The target is a hydrogenase maturation protease from unclassified Elusimicrobiota, or possibly one domain of it. Its site is mostly helical and mixes hydrophobic and charged side chains.

Target sequence: MNKNIVVIGAGNILLSDEGIGVHIVEELKKYESEFSGVCNISFFDTGTSYFGDMLPHNPKVNKLIIIDAVKSGQRPGDVYKLDGYKFLSSVPRSLNKLSFHDDSLLDSLKMAEFSGKLPENIVIIGIEPEKIEPGMNISKILEDKFQDYINIVVSEIKN

Starting 64-residue minibinder: QEVEYRFLFRIKFESEEEAKEFIERLEKHKDVEKEGPKIYKYEDYLFIFVKEGDEYYVEVFKEQ

Computed backbone of the complex, before any changes:
């Protein structure tokens, strides 16, 4: 009955806003029990590591949500939702055109696909950074919007 | 002429069978080339299959 959902926070917490996905997931972990009866959910901080190891073959994952920083030249703090399979199909553009902060997300998605671990439903939530520089804290712009990001991810979990 | 590779990550397998299934998927892919024992190339990726004791991994590298 309940969907099995995995939420991945990606990015480097040592580089200010690049850690936003990790910070969001770490906050959501505090409320994991509030999803009981709605879905079976797991939150993982993968940083810059391969997230596919967090996708068990059994039970099957129904939905994968990946949260990461995206540099696209838009306004700092802006949020993007992307279909993960459409992102995979744009590999040449992603590798040669800056659309996400680092290419490790694409690499991880490709390897998870090779492993046969990708669920049918993959959503990438990208957040435009203000600052990418050495530091453990997110920028004030992202901090001020942090609850909005939490609400967006919660809405996606329930979608 | 020398191609430089950087290490990306390692994929950990729970068993030898899972590792063999991964290799089979690589070998069935029309664009994958076997470069040597336990070594496969796909686009700008290099895969090196490694066994350490009872554990099975593939190390994934990317051309620079």
């Amino acid at each position: 009955m309940n969907k099995n959902i995995v939420v991945i926070g990606a990015g480097n917490i040592l580089l200010s806003d690049e850690g936003i996905g990790v910070h969001i997931v770490e906050e959501l972990k505090k409320y994991e029990s509030e999803f009981s009866g709605v879905c079976n959910i797991s939150f993982f901080d993968t940083g810059t590591s391969y997230f596919g190891d967090m996708l068990p073959h059994n039970p099957k994952v129904n939905k994968l949500i990946i949260i990461d920083a995206v540099k696209s030249g838009q306004r700092p703090g802006d949020v993007y939702k992307l279909d993960g399979y459409k992102f995979l199909s744009s590999v040449p553009r992603s590798l040669n055109k800056l659309s996400f902060h680092d290419d490790s997300l694409l690499d991880s998605l490709k390897m998870a696909e090779f492993s046969g671990k990708l669920p049918e439903n993959i959503v990438i939530i990208g957040i435009e950074p203000e600052k990418i520089e050495p530091g453990m804290n997110i920028s004030k712009i992202l901090e001020d919007k942090f609850q909005d990001y939490i609400n967006i991810v919660v809405s996606e979990i329930k979608n | 002429q020398e191609v430089e590779y950087r290490f990306l990550f390692r994929i950990k397998f729970e068993s030898e069978e899972e590792a063999k299934e991964f290799i089979e998927r690589l070998e069935k892919h029309k664009d994958v080339e076997k470069e040597g024992p336990k070594i496969y190339k796909y686009e700008d990726y290099l895969f090196i299959f490694v066994k350490e004791g009872d554990e099975y991994y593939v190390e994934v590298f990317k051309e620079q």

The site includes the target's Y50, M111 and F114, the charged D107 and K110, and H57 in a loop. All structures and mutation effects below come from computation, and none is measured experimentally. Mutations always refer to the binder.

## Design 1: I11M

I11, on strand 1, rests against target Y50 and M111. I11M is predicted to be tolerated, and the start remains the running best. Methionine reaches the same two residues, so one hydrophobic side chain apparently stands in for the other.

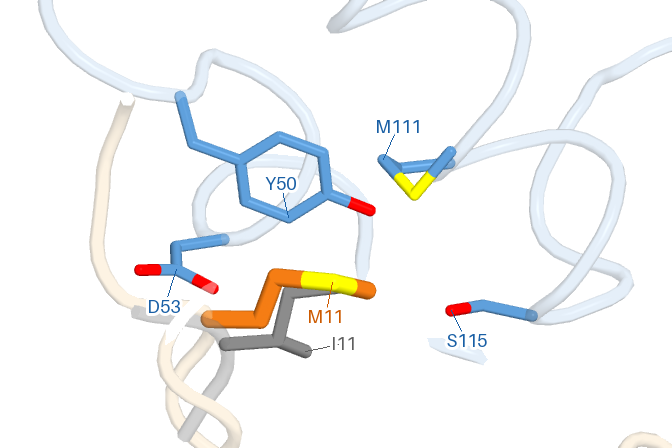
I11M with target Y50, D53, M111 and S115; the old side chain is gray, the new one orange and target residues blue. In every panel, a dashed line is a polar contact in that particular model; the discussion ignores those that don't recur across predictions.

## Design 2: L8P

L8P replaces a strand 1 leucine that touches target D107. The predicted effect is negative, and leucine stays. No reliable binding pose emerges. Proline lacks a backbone NH and probably disturbs the strand that also presents binder F9 and I11.

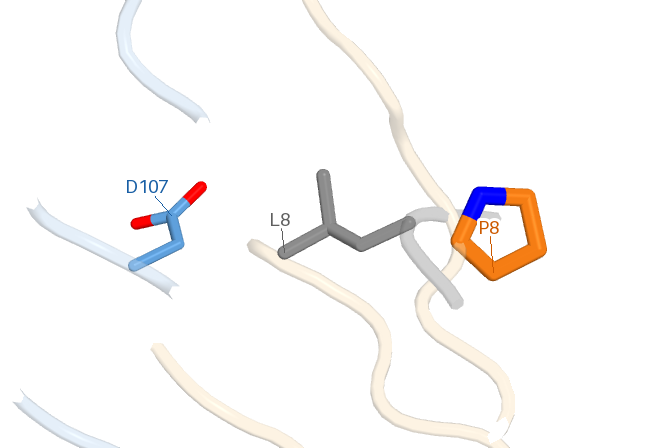
L8P with target D107.

## Design 3: R25N and K30P

R25, in helix 1, lies against target F114 and S115 and hydrogen-bonds to their backbone. K30, in a loop, has no lasting target contact. With R25N and K30P together, the modelled interaction gets much stronger, and this design becomes the running best.

N25 keeps the packing and backbone hydrogen bond at target F114 but lets go of S115, while P30 makes no persistent contact. These contacts do not explain the gain. The shorter asparagine may be easier to hold in place, or proline may stiffen the loop, but neither mutation is tested alone.

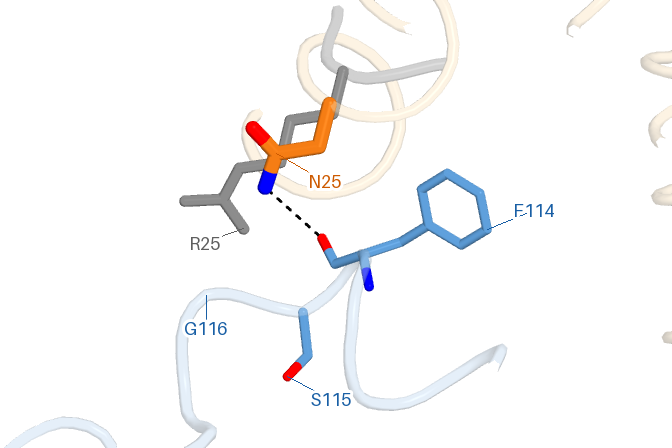
R25N with target F114, S115 and G116.

## Design 4: Y45F

Y45, on strand 4, sits against target D107, K110 and M111 and hydrogen-bonds to D107. Y45F is computed to be highly unfavorable and is dropped. The binder can no longer be placed with confidence. Since only the hydroxyl is removed, its bond to the aspartate is probably an important anchor.

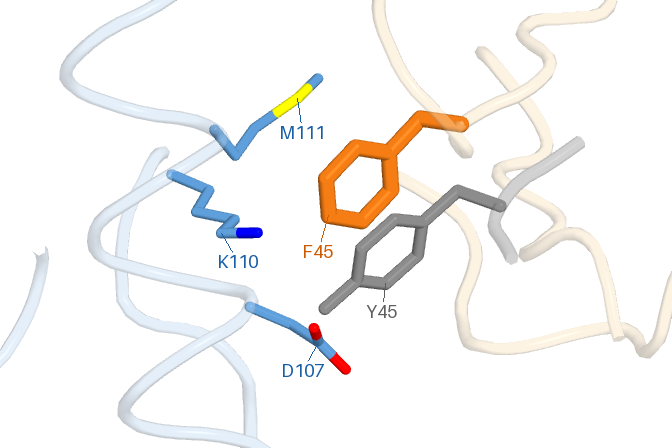
Y45F with target D107, K110 and M111.

## Design 5: H29V

H29V changes a loop histidine that leans on target F114. It comes out far behind in the prediction, so H29 is retained. The pose is uncertain, but a short, branched valine may lack both the shape and the polar groups that suit histidine to this spot.

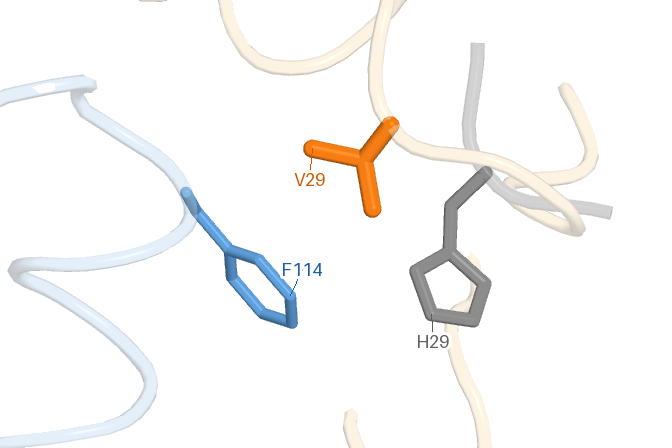
H29V with target F114.

## Design 6: E18T and H29F

In the running best, E18 of helix 1 touches and hydrogen-bonds to target H57 and forms a salt bridge with target K117. Binder H29 contacts target F114. Combining E18T and H29F is predicted to be very damaging, and neither is kept.

There is no dependable pose, and the two effects cannot be separated. Taken with H29V, the result suggests that position 29 may need histidine's polarity as well as a ring, though losing the glutamate could also contribute.

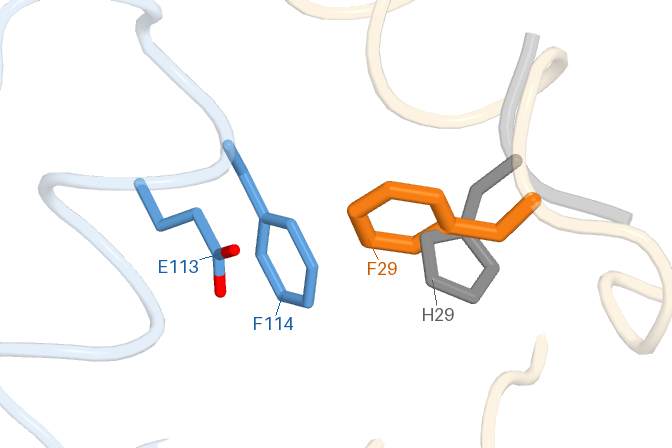
H29F with target E113 and F114.

## Design 7: E43W

The loop residue E43 forms a salt bridge with target K110. E43W makes the modelled interaction much weaker and is discarded. The prediction settles on no clear pose. A bulky, neutral indole cannot supply the lysine's countercharge, which is the likely cost.

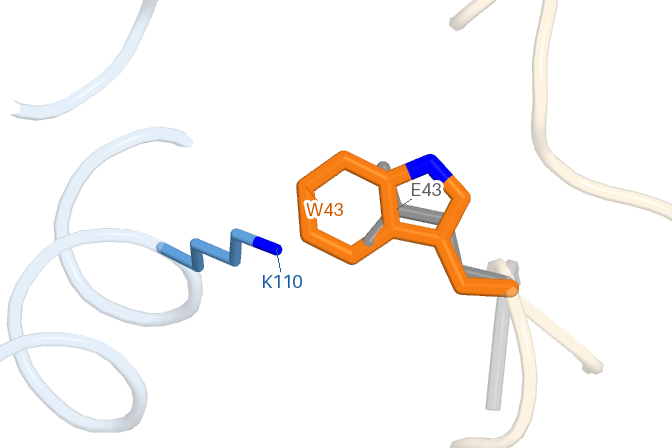
E43W laid onto the earlier design's pose, with target K110.

## Design 8: E18W

E18W replaces the helix 1 glutamate that engages target H57 and K117. The predicted effect is neutral, leaving the running best unchanged. W18 lies against H57 without the hydrogen bond or the K117 salt bridge, and binder E14 now touches H57 too. Either the new packing compensates or those polar contacts matter little. This makes H29F the likelier cause in design 6, without proving it.

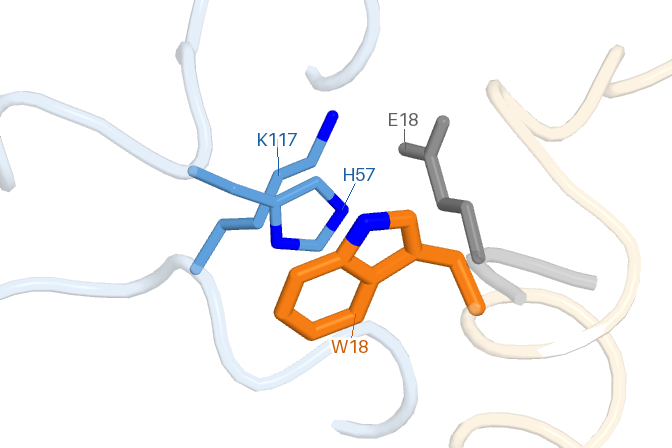
E18W with target H57 and K117.

## Design 9: F47W and K62H

F47, on strand 4, contacts target M111, while K62, on strand 5, forms salt bridges with target D103 and D107. F47W with K62H is computed to be strongly unfavorable, and both are set aside. No trustworthy pose results. Tryptophan may crowd the methionine, and the shorter, mostly neutral histidine is probably a poor partner for two aspartates. Either or both could be responsible.

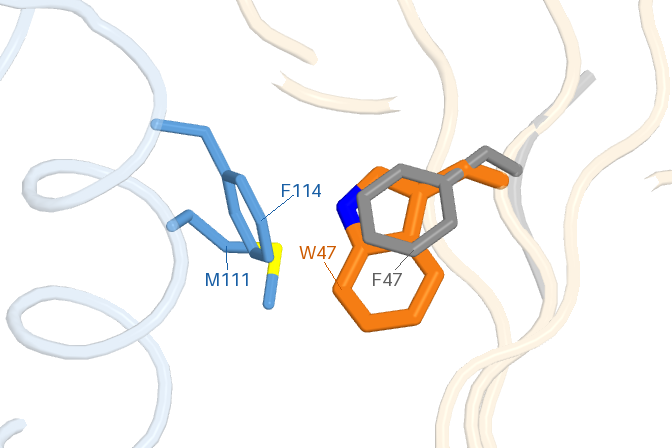
F47W laid onto the earlier design's pose, with target M111 and F114.

## Design 10: K62P

K62P changes only the lysine that pairs with target D103 and D107. The predicted effect is strongly negative, so lysine stays. The binding geometry is unresolved. Proline removes the charge and may also distort strand 5, so the loss cannot be assigned to the salt bridges alone.

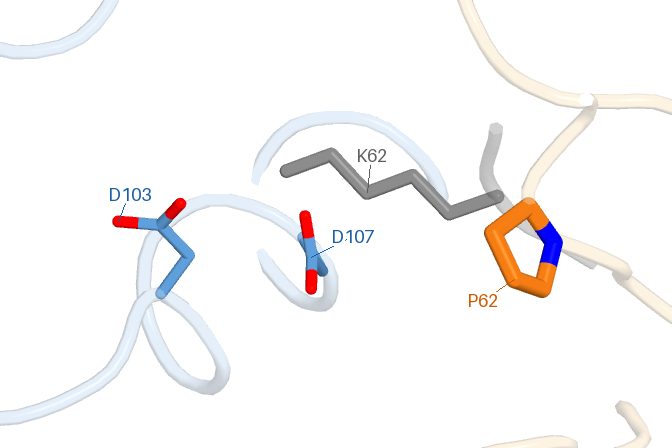
K62P laid onto the earlier design's pose, with target D103 and D107.

## Design 11: L26K

L26, in helix 1, presses against target F114. L26K falls far behind the running best in the prediction and is not kept. K26 makes no stable target contact, and binder N25 loses both its packing and its hydrogen bond to F114, although binder H29 gains a bond to that residue's backbone. A charge in this hydrophobic position probably disrupts the fit around the target's ring.

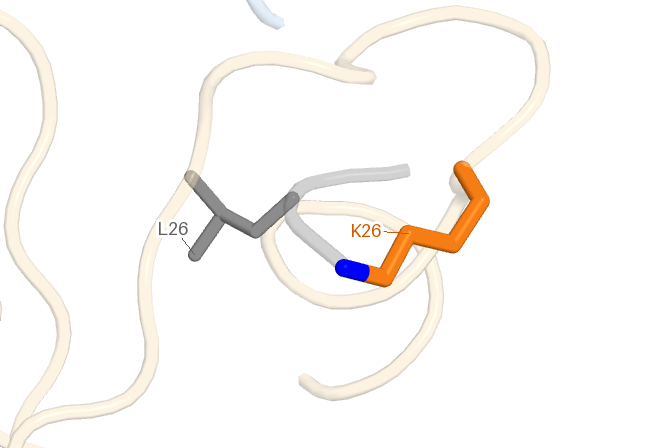
L26K, with the old binder laid onto the new pose and no target residue close enough to draw.

## Design 12: A19K

A19 sits in helix 1 without consistently touching the target. A19K is predicted to be advantageous and joins R25N and K30P in the running best. Lysine has no regular target partner either, so contacts leave the gain unexplained. An effect on helix stability or overall charge is possible.

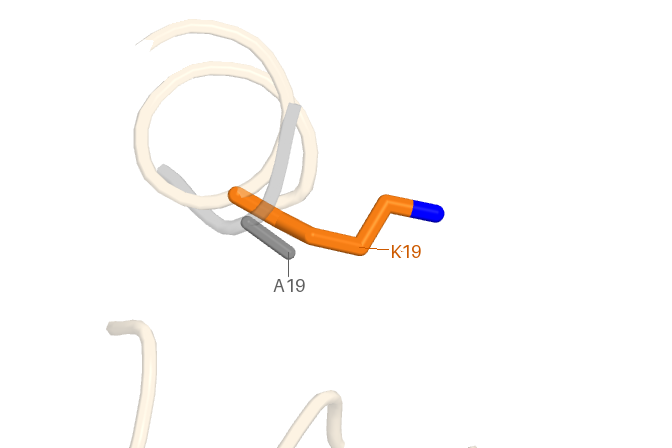
A19K, with no target residue near enough to show.

## Design 13: F47I

F47I replaces the strand 4 phenylalanine that meets target M111. It comes out ahead in the prediction and is carried into the running best. I47 still contacts M111. Isoleucine is smaller and its β-branching favors strands, so it may fit the methionine better or steady the sheet. A preference for less bulk would agree with design 9, though F47W is not isolated there.

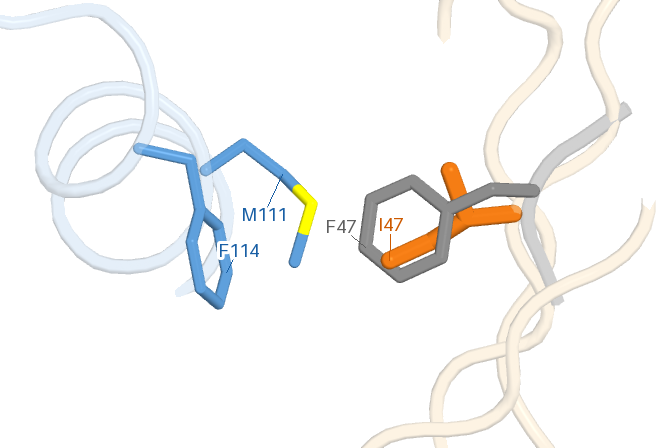
F47I with target M111 and F114.

## Design 14: I23V and E59D

I23V in helix 1 and E59D on strand 5 shorten two residues with no sustained target contact. The pair is predicted to be tolerated but brings no gain, and the running best stands. Neither new residue engages the target, consistent with conservative changes outside the interface.

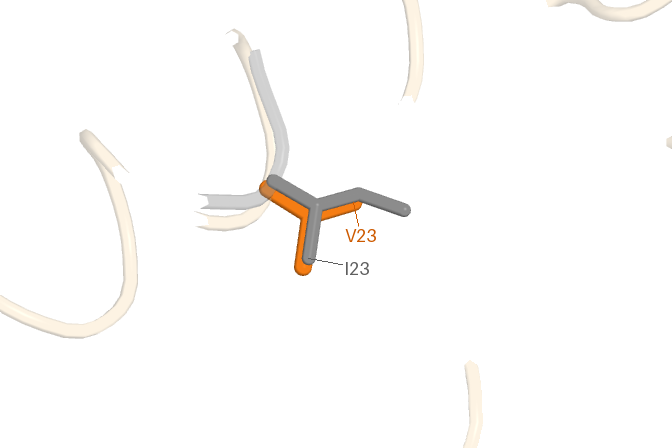
I23V, with no target residue close enough to draw.

## Design 15: F9Y

F9, on strand 1, nestles among target Y50, D107, S108 and M111. With F9Y the modelled interaction gets weaker, so phenylalanine stays. Y9 adds a hydrogen bond to the D107 backbone and keeps the other contacts except S108. The new bond may not repay the cost of stripping water from the hydroxyl and making room for it.

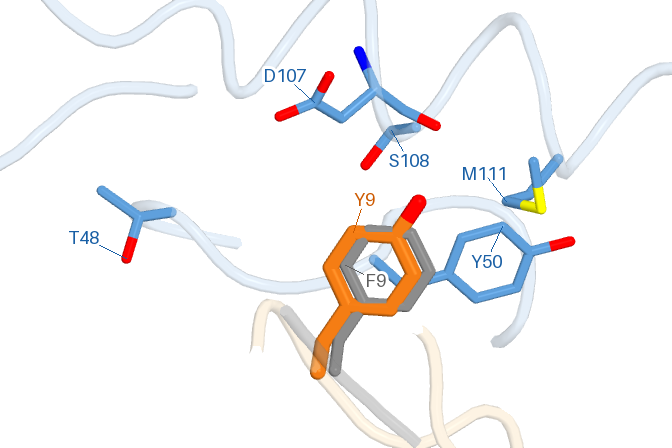
F9Y with target T48, Y50, D107, S108 and M111.

## Design 16: E2P

E2 lies in the N-terminal loop and has no lasting contact with the target. E2P leaves the prediction essentially unchanged and is not adopted. Proline also stays out of the interface, and the chain end probably accommodates it more easily than the strand positions 8 and 62 do.

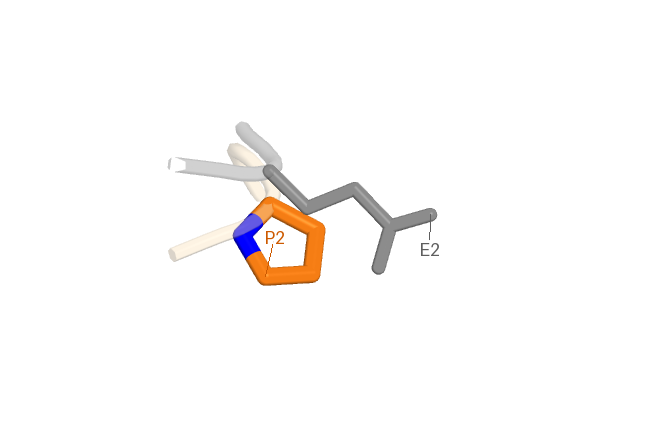
E2P, with no target residue near enough to show.

## The final design and what the target favors

Design 13 is the best overall. It carries A19K, R25N, K30P and F47I, has a confidently modelled interface, and comes out far ahead of the start in the prediction.

Final sequence: QEVEYRFLFRIKFESEEEKKEFIENLEKHPDVEKEGPKIYKYEDYLIIFVKEGDEYYVEVFKEQ

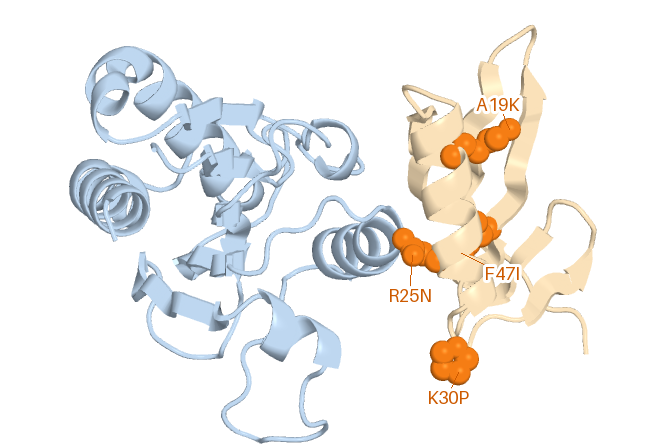
The final complex, with the target pale blue, the binder pale orange and side chains that differ from the start as orange spheres.

The predictions favor a binder that surrounds two hydrophobic target residues. Target M111 is covered by binder F9, I11, Y45, I47 and V60. Phenylalanine is preferred to tyrosine at 9, isoleucine is preferred to phenylalanine at 47, and 11 accepts isoleucine or methionine. Target F114 is enclosed by binder F22, N25, L26, H29, V32 and Y42. Here the predictions favor leucine at 26, histidine at 29, and N25 together with P30.

The neighboring target charges call for complementary partners: the binder's Y45 hydroxyl for D107, its positive K62 for D103 and D107, and its negative E43 for K110. Binder E18 and E21 hydrogen-bond to target H57, though position 18 also accepts tryptophan. Outside the interface, lysine is favored over alanine at 19. The predictions argue against proline in the contacting strands, a charge at 26, and removing the partners of the target's D107 and K110.